User: How can a small helical binder grip a surface that mixes charged side chains, exposed strands and greasy patches? The target is bacterial ribosome-binding factor A.

Target sequence: MATTFRADRAAEAIRMSISKALREDINDPTLQEVTITKVEVTHDLSYARLYFTVMGDDQIVARNEALAGFTRAMPFLRSRVGEEVPLRSVPELGFKYDKGIENAMRLEEIFAELPELRKD

Starting minibinder: MSREEILKKLRELFSEYSSSLKTIQKNLSDFFGIMSPRKKSFDQFLIRILQRVIRRIEKLIKRLE

Co-folded model of the target and the binder:
Amino acid sequence: MATTFRADRAAEAIRMSISKALREDINDPTLQEVTITKVEVTHDLSYARLYFTVMGDDQIVARNEALAGFTRAMPFLRSRVGEEVPLRSVPELGFKYDKGIENAMRLEEIFAELPELRKD
Amino acid sequence: MSREEILKKLRELFSEYSSSLKTIQKNLSDFFGIMSPRKKSFDQFLIRILQRVIRRIEKLIKRLE
């Protein structure tokens, strides 16, 4: 319970720090249209996984370019988290594409085309 | 898939999409003043999609219970 609250607080602070850096400090074009959709932090606060989606015509290309962009930006992002998030040590950061958001768009298209869902 | 497996999957999706919606809404609220119009539009679009999908998943769950 207490460890979960610390991980949740850390996740929220990391979301804030990373999202701010993406908007204010990072000029990499592959990261300009990235949206962070979820942040999970391990119970020992050693690792943070950040899920993202990205605007792009080809989702596979856009995802791979954003992942490369995050790799290039990693030292800067970790430094910013270290400055802004009050943790004894800076967690390792991992970025993962949010397939669930892509699936949500597909589900919405299916729902919109099915007359039986409109009847009920 | 069985009815029970469908319900389990729908409840998992409901929970996950609700969490993502909250995160995106927080991002939009926190950074609205420094976001480009294009980025605002994209985040607002994501919010709309998630709200509609969540609502329909909820209806499906209630029909199958």

Advisor: It has to cover nonpolar surface while giving partners to the polar groups it buries. The binder's first helix crosses the target's Arg15, Ser19 and Arg23, while its second runs from the strands bearing Thr35 and Thr53 to the helix carrying Glu108 and Phe111. All structures and outcomes here are computed, and none has been tested by experiment.

User: Each round changes the reference, the best binder so far. Take F45W, L46K and I49V, in the second helix. Phe45 grazes target Met105, Leu46 rests on target Thr35 and Thr53, and Ile49 on target Ala104, Met105 and Glu108.

Advisor: Predicted affinity decreases sharply, and no reliable binding arrangement emerges. Burying lysine's charge in place of leucine may be costly, but the three changes cannot be separated.

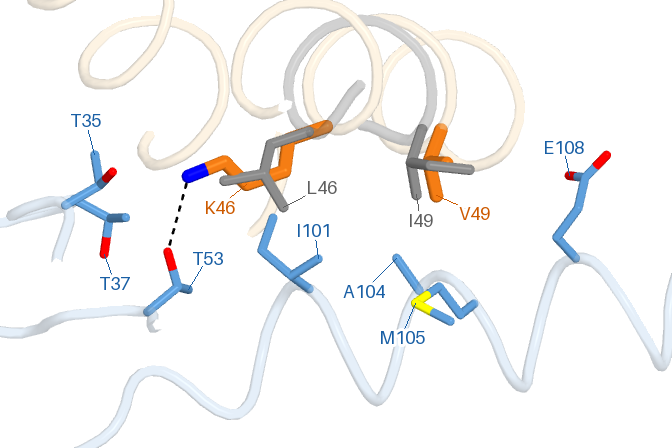
L46K and I49V near target Thr35, Thr53 and Met105, with old side chains gray, new ones orange and target residues blue. Each close-up shows one of several predicted models, with close polar atoms joined by dashes; the text counts only contacts that most of the models share.

User: What about N27Y, F31D and R56I? Asn27 hydrogen-bonds to target Arg15, Ser19 and the Ile36 backbone. Phe31 covers target Met16, Ser19 and Lys20, and Arg56 lies against target Phe111.

Advisor: The set is predicted to be very damaging. Tyr27 merely leans on target Ser19, although Asp31 forms a salt bridge with target Arg23 and Ile56 still meets Phe111. Losing the asparagine's hydrogen bonds is a likely cost.

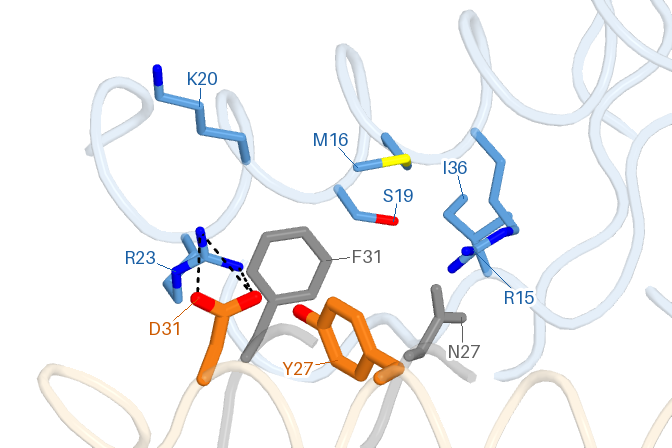
N27Y and F31D beside target Arg15, Ser19 and Arg23.

User: And I24E, I49L and R56F? Ile24 sits on target Thr35 and Thr37, Ile49 by target Met105, and Arg56 on target Phe111.

Advisor: Computed binding goes down steeply, and the binder's placement becomes uncertain. Glutamate may be poorly solvated against the strand where isoleucine fits, though that is only an inference.

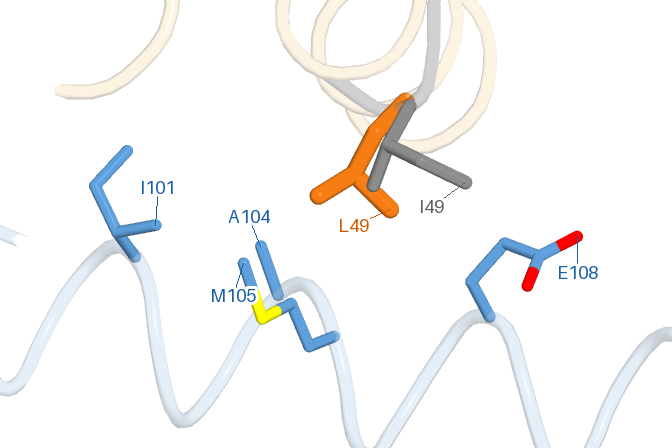
I49L among target Ala104, Met105 and Glu108.

User: Consider N27D, R38K and R56K. Asn27 bonds to target Arg15, Ser19 and Ile36, Arg38 pairs with target Glu33, and Arg56 touches target Phe111.

Advisor: These are predicted to be tolerated, with little net difference, so the reference stays. Asp27 forms a salt bridge to target Arg15 and keeps the Ser19 bond. Lys38 loses the ion pair but touches target Glu33 and Met55, and Lys56 remains on Phe111. Similar shapes probably preserve the fit.

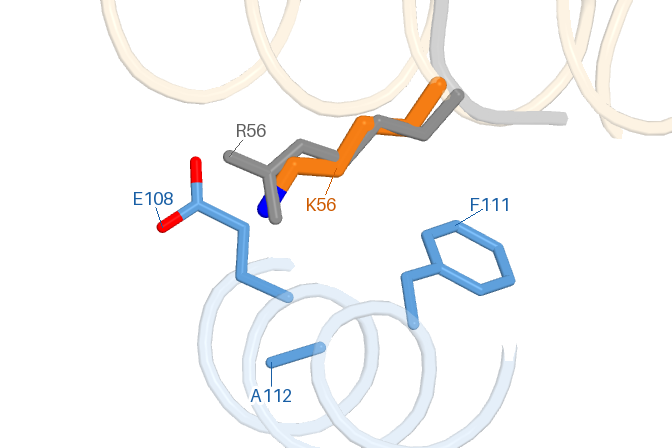
R56K near target Glu108 and Phe111.

User: Next come Y17D and R56G. Tyr17 packs against target Gly100 and Ala104 and hydrogen-bonds to their backbone, while Arg56 covers target Phe111.

Advisor: The pair is predicted to destabilize the complex severely, leaving no dependable docking. Both changes strip packing surface from the same target helix, and glycine may also loosen the binder's own helix.

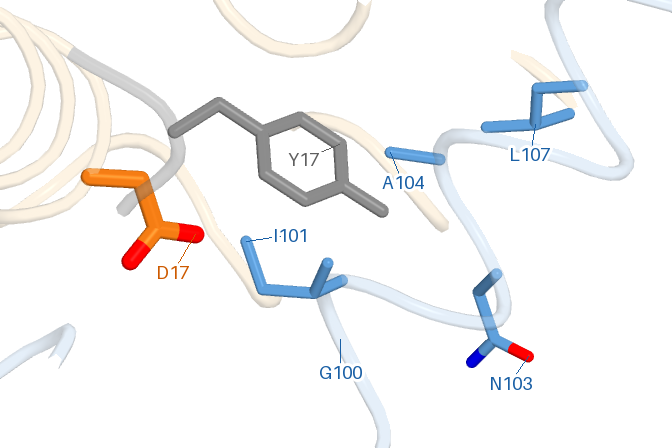
Y17D near target Gly100 and Ala104, with the variant laid onto the earlier design's pose.

User: How do F31L and D43L fare? Phe31 spans target Met16, Ser19 and Lys20, and Asp43 hydrogen-bonds to target Thr35.

Advisor: There is a large decrease in predicted affinity. Leu31 reaches only Ser19, and Leu43 touches Thr35 but cannot bond to its hydroxyl. Binder Lys39 also loses its bond to Thr35, and binder Asn27 its bond to Ser19, so a disrupted polar network may be responsible.

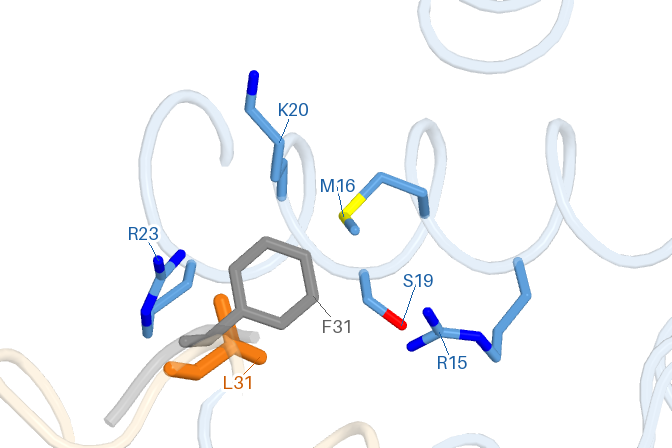
F31L facing target Met16, Ser19 and Lys20.

User: Now K39Q and R56Q. Lys39 touches target Glu33 and the like-charged Arg23, and bonds to target Thr35 and the Val34 backbone. Arg56 rests on target Phe111.

Advisor: Computed binding goes up, and this becomes the reference. Gln39 bonds to the backbone of target Gln32, Gln56 stays on Phe111, and binder Asp43 gains a salt bridge with target Arg23. Removing a positive charge beside that arginine plausibly helps, though neither change is tried alone.

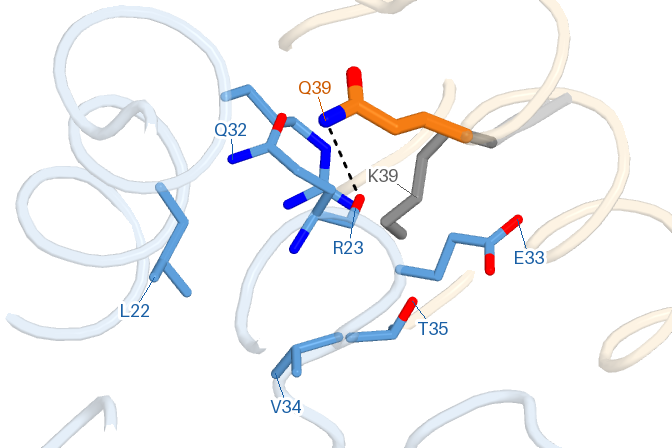
K39Q near target Arg23, Gln32 and Thr35.

User: From there, what do N27T, M35R and R52M do? Asn27 bonds to target Arg15 and the Ile36 backbone, Met35 in the binder's loop touches target Arg23, and Arg52 pairs with target Glu108.

Advisor: Predicted affinity decreases. Thr27 keeps only the Arg15 bond, Arg35 brings positive charge back beside target Arg23, and Met52 touches Glu108 without a salt bridge. Each could contribute.

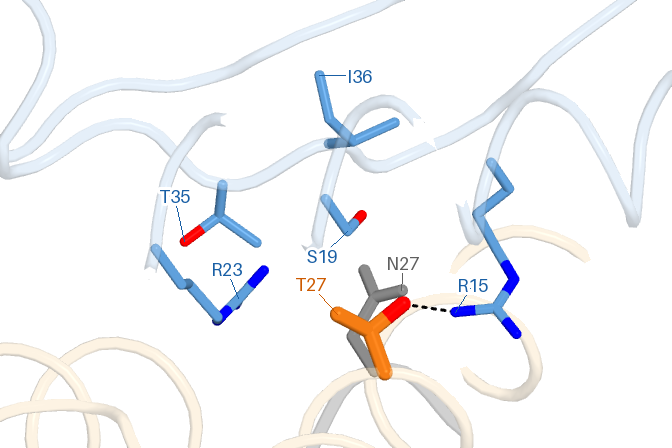
N27T between target Arg15 and Ile36.

User: Then E16Q, L50R and L60Q? Glu16 lies near the like-charged target Asp98, Leu50 against target Ile101, and Leu60 against target Phe111.

Advisor: Together they are predicted to be damaging. Gln16 has no lasting target contact, Arg50 trades Ile101 for a salt bridge with Asp98, and Gln60 stays on Phe111. Better charge matching apparently fails to repay the loss of two leucines' nonpolar packing.

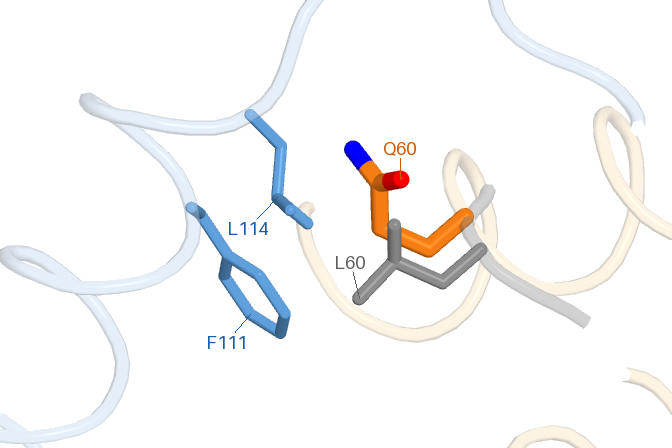
L60Q beside target Phe111 and Leu114.

User: Take K26Q and F42A. Lys26 forms a salt bridge with target Glu12, and Phe42 lies across target Thr53, Val54 and Met55.

Advisor: Computed binding goes down. Gln26 only brushes target Arg15, and Ala42 keeps just Met55. Binder Phe45 now touches Met55 too, but that seemingly cannot make up for the missing ring and ion pair.

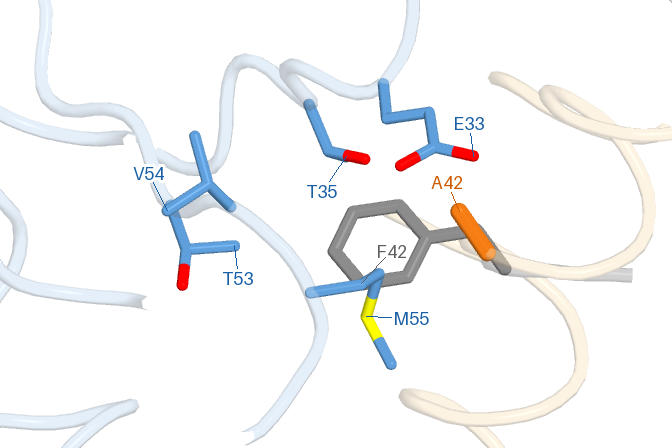
F42A over target Thr53, Val54 and Met55.

User: What of N27V, F31Y and M35E? Asn27 bonds to target Arg15 and Ile36, Phe31 covers target Met16, Ser19, Lys20 and Arg23, and Met35 also meets that arginine.

Advisor: They are predicted to destabilize the complex greatly. Tyr31 adds a bond to the target's Met16 backbone and Glu35 pairs with Arg23, but Val27 hardly reaches its neighbours. Suspicion falls on position 27, since valine's side chain cannot hydrogen-bond.

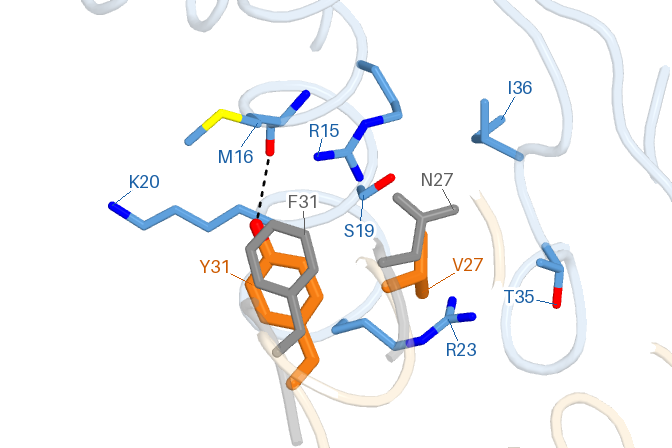
F31Y and N27V near target Arg15, Met16 and Arg23.

User: And T23D with I49L? Thr23 sits on target Thr37, and Ile49 on target Met105 and Glu108.

Advisor: The result is a decrease in predicted affinity. Leu49 keeps those contacts and adds target Ala104, while Asp23 leaves Thr37 for target Arg15 and comes close to target Glu12. That repulsion may matter, although leucine's different shape could too.

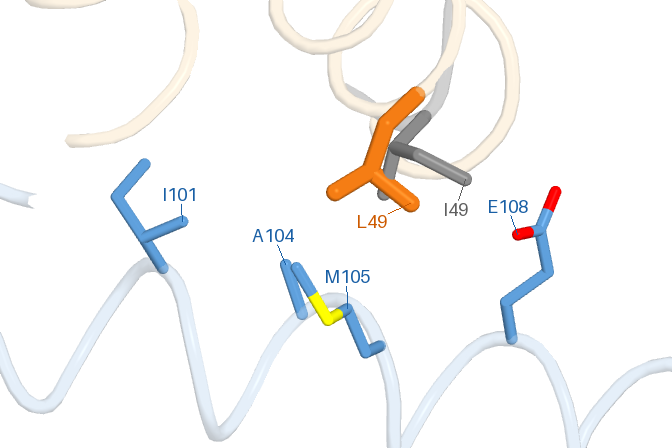
I49L against target Ala104, Met105 and Glu108.

User: Consider M35Q and F42L. Met35 leans on target Arg23, and Phe42 on target Thr53, Val54 and Met55.

Advisor: This pairing is predicted to destabilize the complex. Gln35 scarcely meets Arg23, and Leu42 touches target Thr35 and Met55 but misses Thr53 and Val54. As with alanine, the strand surface seems to be less well covered than by a flat ring.

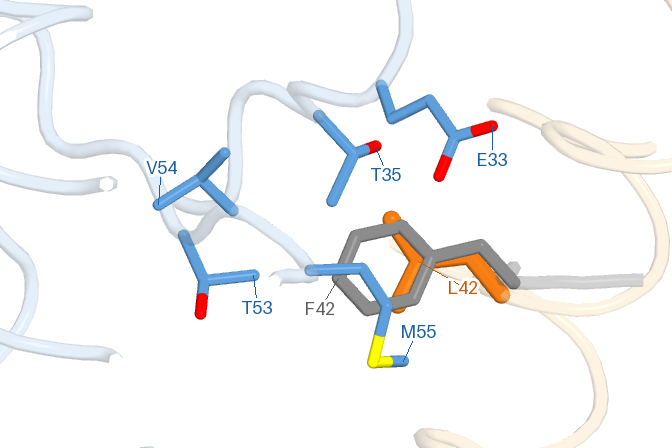
F42L near target Thr35, Thr53 and Met55.

User: What does S20H do alone? Ser20 makes only glancing contact with target Thr37 and Ile101.

Advisor: It is predicted to be damaging, even though His20 bonds to target Asp98 and packs against Ile101. The contacts do not explain the loss.

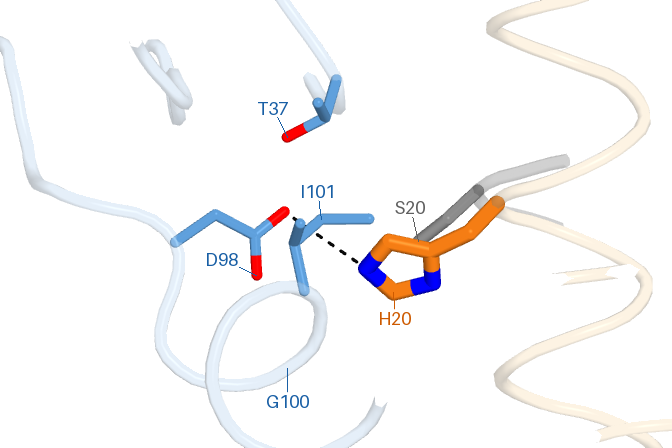
S20H among target Thr37, Asp98 and Ile101.

User: Next are Y17F, D30E and D43H. Tyr17 bonds to the target's Gly100 backbone and touches Ala104. Asp30 pairs with target Arg15, near Glu12 and Met16, and Asp43 engages target Arg23 and Thr35.

Advisor: Predicted affinity increases, so all three enter the reference. Phe17 packs against target Ala104 and Leu107, Glu30 keeps the Arg15 salt bridge, and His43 both bonds to and packs on Thr35. Binder Asn27 gains a bond to Thr35 too. The tyrosine hydroxyl looks dispensable, and closer engagement of Thr35 may help, but no single change can be credited.

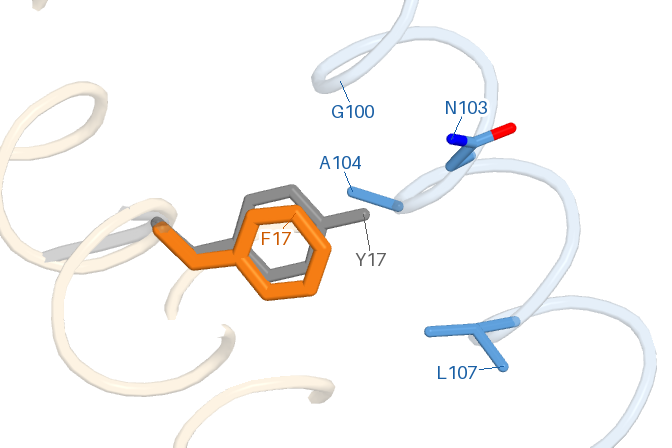
Y17F beside target Gly100, Ala104 and Leu107.

User: How about K26R, E30M and M35L? Lys26 pairs with target Glu12 and touches Arg15, Glu30 pairs with that arginine, and Met35 now just grazes target Arg23.

Advisor: Computed binding goes down. Met30 packs on target Met16 and Leu35 on Arg23, while Arg26 keeps the Glu12 bridge. However, target Arg15 loses its acidic partner and faces another arginine, a probable penalty. Binder Asn27 and His43 also lose their bonds to target Thr35.

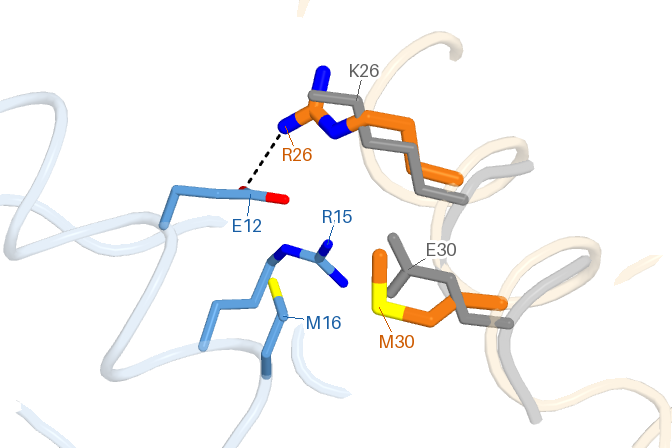
E30M and K26R around target Glu12, Arg15 and Met16.

User: And F31N alone? Phe31 rests on target Met16, Ser19 and Lys20.

Advisor: It is predicted to be advantageous and becomes the reference. Asn31 touches target Arg23, as does binder Met35 again. Binder Asn27 regains its bond to target Ser19, and binder Glu30 reaches target Met16. Removing the ring may let these neighbours settle. The earlier losses with aspartate, leucine and tyrosine here all involve other changes, so they do not show a need for phenylalanine.

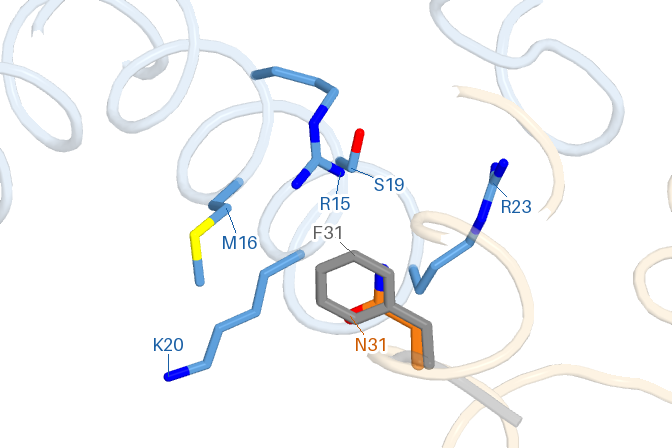
F31N near target Met16, Ser19 and Arg23.

User: Which design comes out best overall?

Advisor: The current reference, carrying Y17F, D30E, F31N, K39Q, D43H and R56Q. Its predicted affinity is far above the start's, and its interface is modelled with confidence.

Final sequence: MSREEILKKLRELFSEFSSSLKTIQKNLSENFGIMSPRQKSFHQFLIRILQRVIRQIEKLIKRLE

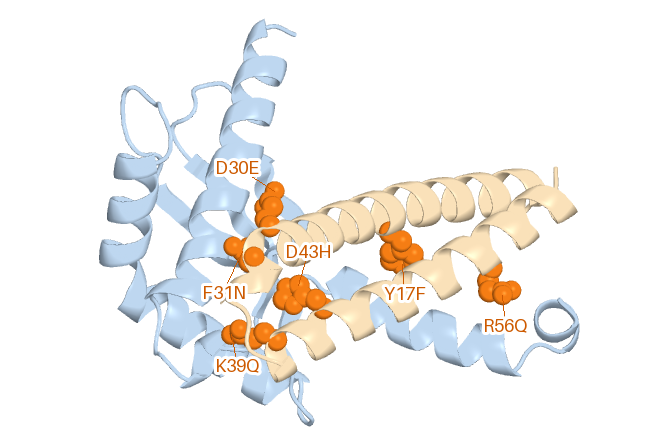
The whole final complex, with the target pale blue, the binder pale orange and side chains that differ from the start as orange spheres.

User: So what does this target want from a binder?

Advisor: The predictions favor a polar centre flanked by nonpolar packing, though most of the evidence comes from grouped changes. Binder position 27 suits asparagine or aspartate, bonding to target Arg15 and Ser19. Lysine at 26 and an acid at 30 complement target Glu12 and Arg15. Asparagine beats phenylalanine at 31, glutamine at 39 avoids repelling target Arg23, and histidine at 43 bonds to target Arg23 and Thr35.

Around these, the predictions favor binder Phe42 and Ile24 on the target's strands, and binder Phe17, Ile49, Leu50 and Leu60 along the helical stretch from target Ile101 to Phe111, with binder Arg52 pairing with target Glu108. They argue against charging or shrinking those nonpolar side chains, putting histidine at 20 or a greasy or bulky residue at 27, and placing extra positive charge beside target Arg15 or Arg23.